Designing a minibinder against Replication factor A protein 3

The chemical problem at this site on Replication factor A protein 3, from Agaricomycetes, was to cover greasy helical surface, pair with an exposed strand edge and accommodate nearby charges, all with one 67-residue chain. None of these binders was made or assayed, so every structure and outcome here is a prediction.

Target sequence: MADHVTPRVNFAQHSKFVGRTVRVAGKVKKTNHDQTLVLECSDGGEILAKMSMEHQVDTAFVELIGQVLEPGVLKVRAVISLSDDMDTKILNYVAELWHDPKYESMF

Starting binder: MASREEKLKFLRDLEAFAEEINRGKIYPFEGFSEDESPEETRKNLESIYRLELREIKRLRRKLEREQ

The two are predicted to dock like this:
Amino acid sequence: MADHVTPRVNFAQHSKFVGRTVRVAGKVKKTNHDQTLVLECSDGGEILAKMSMEHQVDTAFVELIGQVLEPGVLKVRAVISLSDDMDTKILNYVAELWHDPKYESMF
Amino acid sequence: MASREEKLKFLRDLEAFAEEINRGKIYPFEGFSEDESPEETRKNLESIYRLELREIKRLRRKLEREQ
């Protein structure tokens, strides 16, 4: 089931998906001049997100869709803005349970 | 296996997140294929997320009716 849908991951999970496209939600911590940004994932780890162009997202929370290039590095293909009052506990809960065998029958 | 109450909590949280995603603006940087324009990518992602939210709601409602 997860193989038919782009999986949602947090920092702890993402390194198992090197080479694959994933969805990562989190908080934008910093945007750099070299078209990269630092995303704090829902479980506290930080991923360097490489973008092909400068983006103008004005929200603190986003979902990134991109390919895991190596542990800690994501090549971004799209950014989805989220509300600035997004509940971080929901973000982490969704990522953790997306991969939990106890919930496999739902998907 | 998760209990019915655990599954409902997950589906409600997932629904809330999926609703936020559907309210969000999509900024496509690259197409997922060479022939796909950024606007086509935006429309495809909008459709994917809309269908995901609809399926989550369907699953939640189905589980609520089983008790």
């Amino acid at each position: 089931m997860a193989d038919h849908v782009t999986p949602r991951v947090n920092f702890a999970q993402h390194s198992k998906f090197v080479g694959r496209t994933v969805r990562v939600a989190g908080k934008v911590k910093k945007t750099n001049h070299d078209q990269t940004l630092v995303l704090e994932c829902s479980d506290g780890g930080e991923i360097l997100a490489k973008m092909s162009m400068e983006h103008q997202v004005d929200t603190a929370f986003v979902e990134l869709i991109g390919q895991v290039l190596e542990p800690g590095v994501l090549k971004v293909r799209a950014v989805i803005s989220l509300s600035d009052d997004m509940d971080t506990k929901i973000l982490n809960y969704v990522a953790e349970l997306w991969h939990d065998p106890k919930y496999e029958s739902m998907f | 296996m998760a209990s019915r109450e655990e599954k409902l909590k997950f589906l409600r949280d997932l629904e809330a997140f999926a609703e936020e995603i559907n309210r969000g603006k999509i900024y496509p940087f690259e197409g997922f294929s060479e022939d796909e324009s950024p606007e086509e990518t935006r429309k495809n992602l909008e459709s994917i997320y809309r269908l995901e939210l609809r399926e989550i709601k369907r699953l939640r409602r189905k589980l609520e009716r089983e008790q």

The starting binder laid its first helix against target I90 through F107, paired a short strand with target V79 and S81, and reached target R8, R23, E63 and I65 with its second helix. Swaps always refer to the binder, and each design was built on and compared with the best so far, the incumbent.

F32M+Y49L+E52D ranked far worse than the start and yielded no reliable pose. Binder F32 and Y49 had both rested on target I65, with Y49 hydrogen bonding to target E63, while binder E52 paired with target R8 and R23. Leucine lacks the hydroxyl and aspartate has less reach, so both polar links may have suffered.

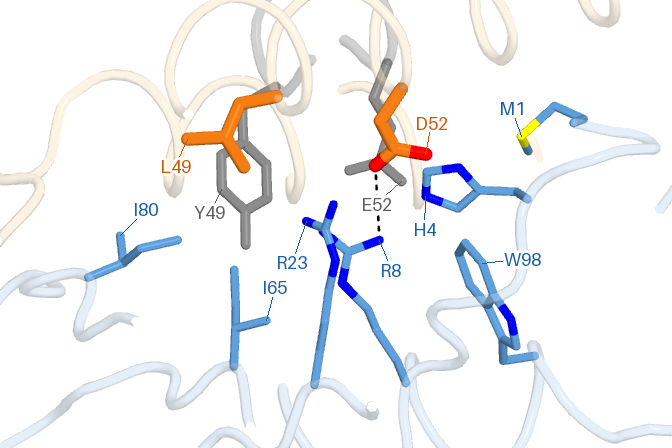
E52D and Y49L near target R8, R23, I65 and I80, with old side chains gray, new ones orange and target residues blue. Dashes in these pictures mark polar contacts in a single prediction; some don't hold up in repeat predictions, and the text doesn't count them.

E6S+F10M+F17L+F29R lowered predicted affinity. Binder S6 hydrogen bonded to target Y103, but the replacements for the three phenylalanines all covered less: M10 missed target F107, L17 kept only target L91 and V94, and R29 left target M51 and M53 while bringing its positive charge near target K75.

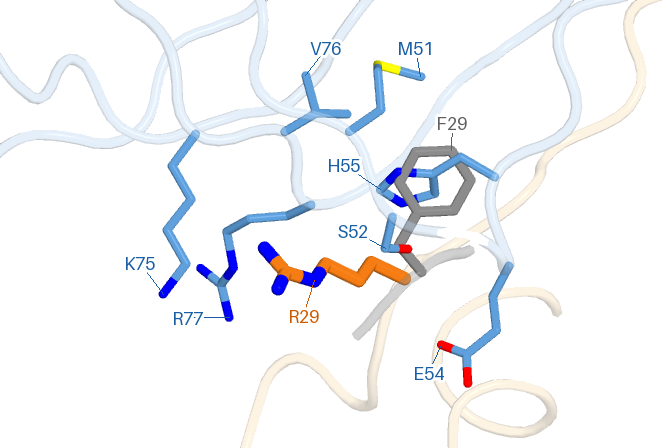
F29R with target M51, S52, K75 and R77.

The predicted effect of E20Q+Y49R was negative. Binder Q20 still lay on target M86, whereas R49 lost the tyrosine's hydrogen bond to target E63 and its packing on I65. Arginine probably suited this partly greasy patch beside target R23 poorly.

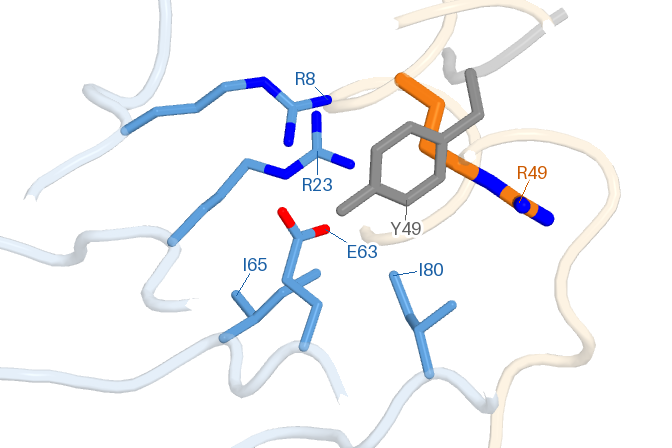
Y49R with target R23, E63, I65 and I80.

G24Y+Y27V scored below the incumbent. Binder Y24 added packing on target I80 and L82, but V27 no longer covered target V57 and V79, and binder K25 lost a backbone pairing with target S81. The added ring apparently did not make up for a loosened strand.

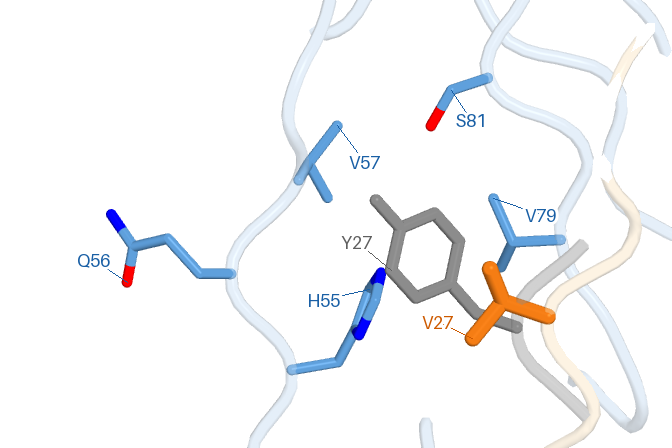
Y27V with target H55, V57 and V79.

A18V+I48A ranked better and became the incumbent. Binder V18 only grazed target R8, position 48 had no lasting contact before or after, and binder I21 lost some packing. The contacts do not explain the gain.

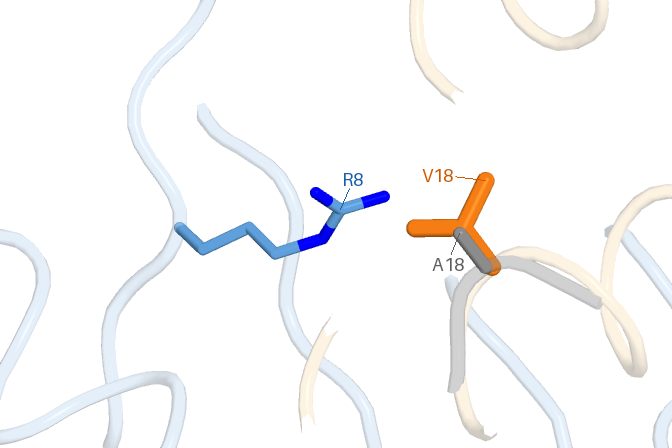
A18V beside target R8.

With A2Y+F10V+Y27H, predicted affinity fell sharply. Binder Y2 traded a backbone hydrogen bond with target K102 for a bond to D100, and V10 retained only target L97 and Y103 of the broad patch under the phenylalanine. Binder H27 bonded to target S81 but gave up packing on H55, V57 and V79. New hydrogen bonds seemed poor compensation for lost nonpolar cover.

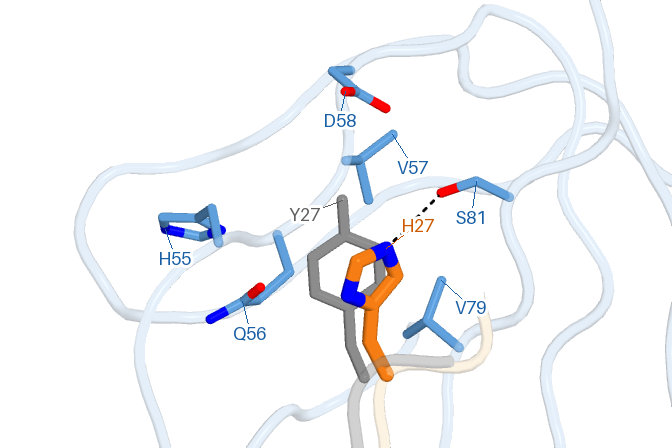
Y27H with target H55, V57, V79 and S81.

A2F+F10R+E30D+Y49R scored far below the incumbent, with no dependable pose. It placed charges where binder F10 had covered target L97 and M106 and binder Y49 had covered target I65 and I80, a plausible cost. It also enlarged binder A2 and shortened the acid that had paired with target K75.

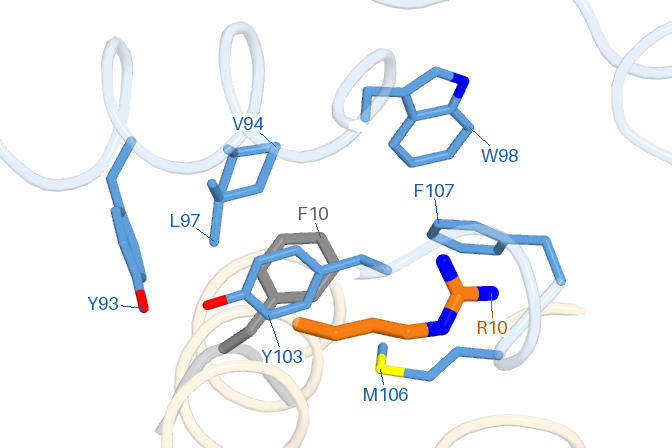
F10R, laid onto the earlier design's pose, with target Y93, L97, Y103, M106 and F107.

Predicted affinity increased with M1G+F17I+E30Q, and all three were carried forward. Binder I17 sat on target I90, L91 and V94, a compact nonpolar set, where phenylalanine had also reached target R8. Binder Q30 exchanged its links to target K75 and R77 for a backbone hydrogen bond to S52, and position 1 remained marginal. Since leucine at 17 had appeared in a losing design, smaller size alone was no sure explanation.

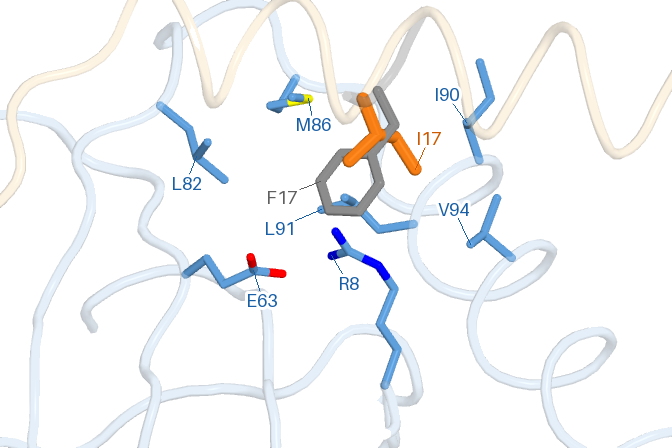
F17I with target R8, M86, I90, L91 and V94.

I21K+K25Q ranked far worse. Binder Q25 preserved the backbone bonds to target S81. Binder K21 formed a salt bridge with target E63, but left I80 and approached the positive R8, so repulsion and the cost of burying a charge may have outweighed the new pair.

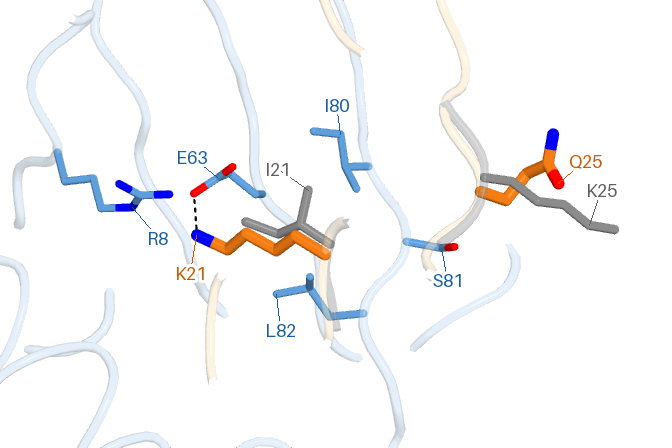
I21K and K25Q with target R8, E63, I80, S81 and L82.

L14F+F32Y had a strongly negative predicted effect. Binder F14 kept target V94 and W98 and extended to R8, while binder Y32 moved from target G66, Q67, K75 and V76 toward T21 and I65, retaining R77. Crowding was possible, but neither swap was isolated.

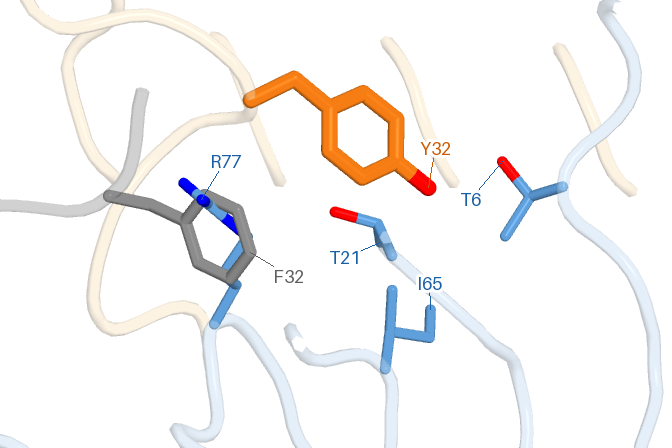
F32Y with target T21, I65 and R77, the old binder laid onto the new pose.

For K25Y+Y27R, predicted affinity was lower, and the binder shifted. Its strand slid along the target, with position 25 pairing with target S83 instead of S81, and position 27 with S81 instead of V79. Binder A2 also lost its bond to target K102, suggesting that the changed register disturbed distant contacts.

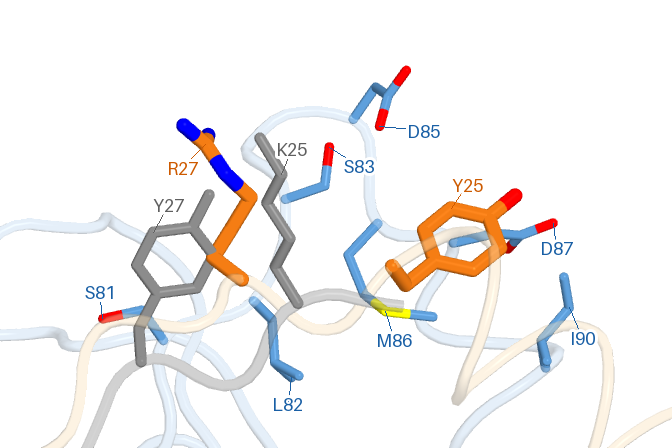
Y27R and K25Y with target S81, L82, S83 and M86, the old binder laid onto the new pose.

E6I+E20L+F32L+L45F ranked far below the incumbent and could not be placed with confidence. It removed the acid that now linked binder E6 to target K102, and altered side chains resting on target M86, R77 and I65. Without a pose, the cause stayed open.

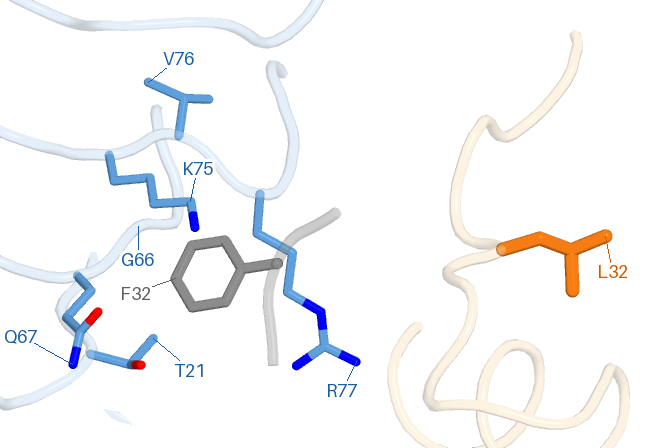
F32L, laid onto the earlier design's pose, with target Q67, K75, V76 and R77.

D13A+Y27F+F29P+F32I scored above the incumbent and replaced it. Binder A13 stayed on target Y93, and F27 kept the backbone pairing with target V79 while touching V57. Binder P29 and I32 packed only on target R77, much less than the rings they replaced. Removing an acid beside target I90 or stiffening the loop with proline might have helped, though the contacts alone do not account for it.

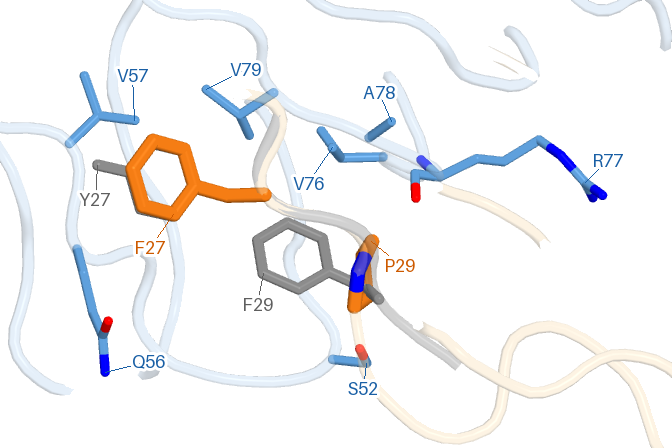
F29P and Y27F with target V57, R77 and V79.

Predicted affinity was far lower for A2I+K9F+L45I+Y49W, which had no trustworthy pose. Binder A2 and K9 had lain against target K102 and Y93, and binder L45 and Y49 had shared target I65. Tryptophan may have been too bulky to reproduce the tyrosine's bond to target E63.

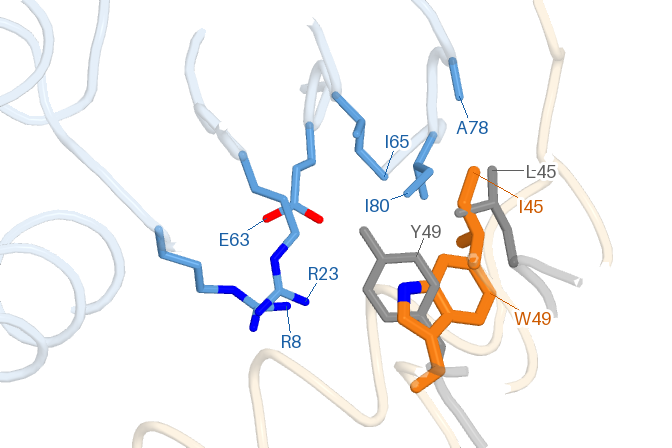
Y49W and L45I with target R23, E63, I65 and I80.

E6D+F10Y+I21V+L59V ranked about level, so the incumbent stayed. Binder Y10 covered much the same patch as phenylalanine, gaining target Y93 and losing F107, which binder V59 picked up. Binder V21 still touched target L82, while D6 lost the salt bridge to target K102. These conservative swaps appeared tolerable together.

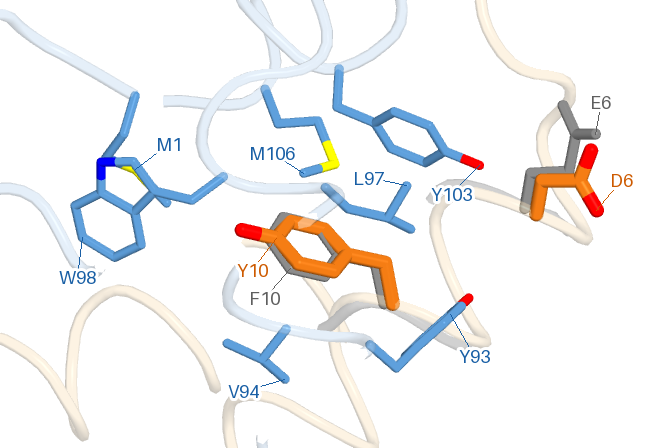
F10Y and E6D with target Y93, L97, Y103 and M106.

E6V+K9L brought a large decrease in predicted affinity. Binder V6 still touched target Y103 but could not pair with K102, and L9 scarcely reached target Y93. Binder A2 also came away from target K102. Because aspartate had been tolerated without the salt bridge, the problem may have been greasier side chains unsettling this end of the helix.

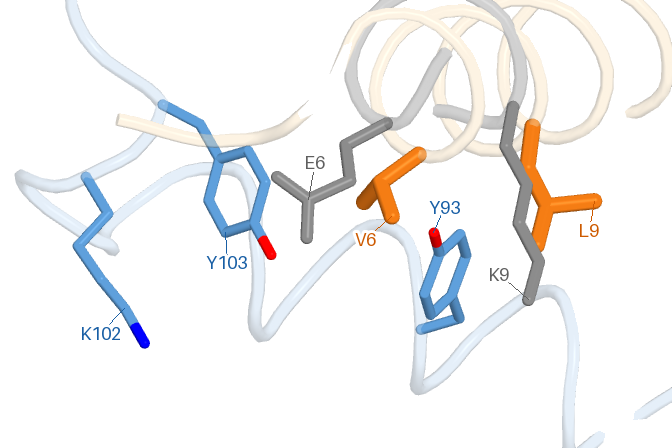
E6V and K9L with target Y93, K102 and Y103.

G1L+E6L+L14I also ranked far worse. Binder L1 remained peripheral, I14 kept target V94 and W98, and L6 lost the pairing with target K102. Losing the acid could again have mattered, as could the poorer helix preference of isoleucine.

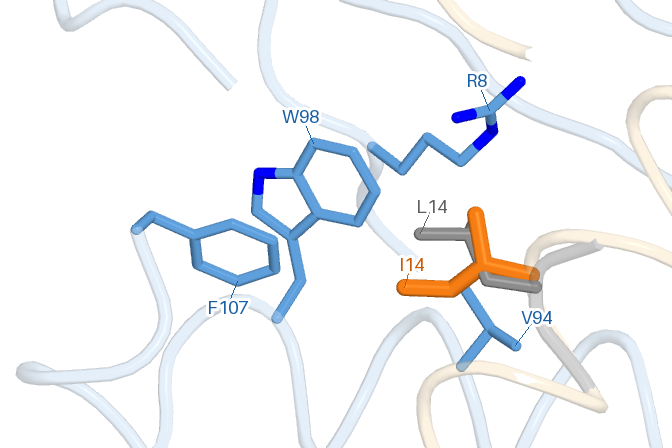
L14I with target V94, W98 and F107.

I21N+P29I left predicted affinity essentially unchanged and was not kept. Binder N21 exchanged packing on target L82 for hydrogen bonds to R8 and E63, so a neutral polar group seemed to fit where lysine had not. Binder I29 restored the backbone bond to target R77 that proline cannot donate and reached M51 and M53, while binder Y49 lost target I65.

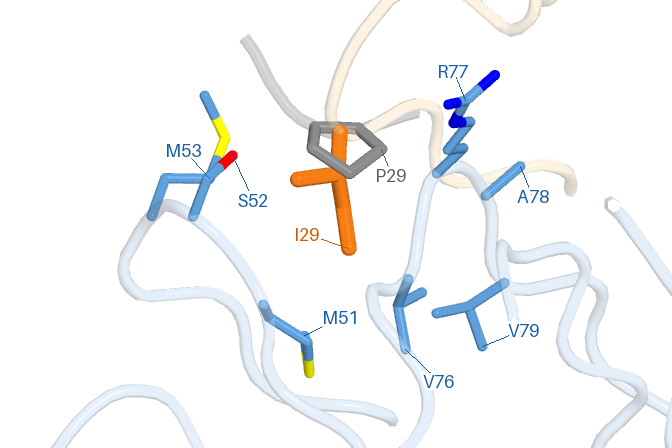
P29I with target M51, S52, M53 and R77.

The predicted effect of K25N+P28V was positive, and both were kept. Binder N25 preserved the backbone bonds to target S81 and added a hydrogen bond to D58. Binder V28 hardly met the target, but neighboring F27 gained target M51 and M53, perhaps because removing proline let the strand settle differently.

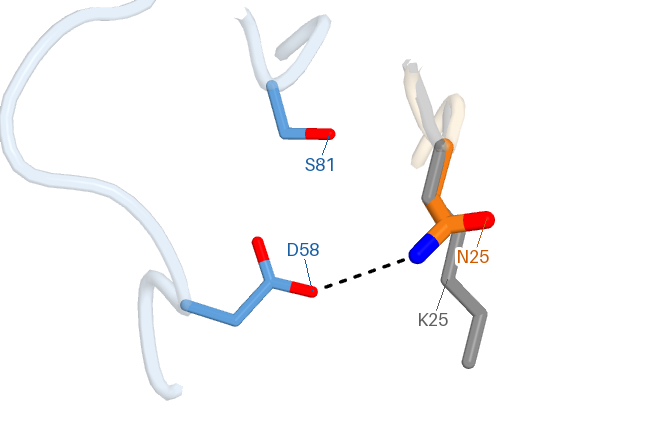
K25N with target D58 and S81.

That design was the overall best and ranked far better than the start, with a confidently predicted interface. It carried M1G+D13A+F17I+A18V+K25N+Y27F+P28V+F29P+E30Q+F32I+I48A.

Final binder: GASREEKLKFLRALEAIVEEINRGNIFVPQGISEDESPEETRKNLESAYRLELREIKRLRRKLEREQ

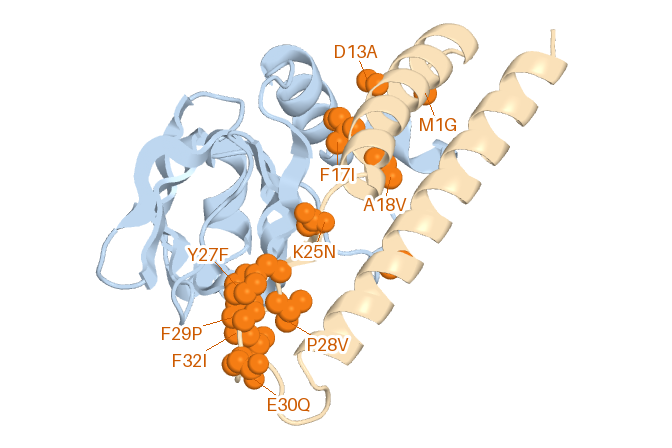
The final complex, with the target pale blue, the binder pale orange and side chains that differ from the start as orange spheres.

Since the swaps came in groups, the lessons for single positions are inferences. Against the target's helices, the predictions favored an aromatic ring at binder 10 over target L97, Y103 and M106, leucine at 14 on target V94 and W98, and isoleucine at 17 on target I90 and L91. Near target K102, they favored a small residue at binder 2 and an acid at 6.

Along the target's strand, they favored intact backbone pairing with V79 and S81, asparagine at binder 25 reaching target D58, and phenylalanine at 27 over target M51, M53 and V79. Binder 29 and 32 did not need rings. On the second helix, the best designs kept binder L45 on target I65, Y49 bonded to target E63, and E52 paired with target R8 and R23.

The predictions argued against positive charge at binder 10, 21, 27, 29 or 49, bulk at 2, greasy side chains at 6, and replacing L14 or Y49. Additional contacts did not by themselves mean higher predicted affinity.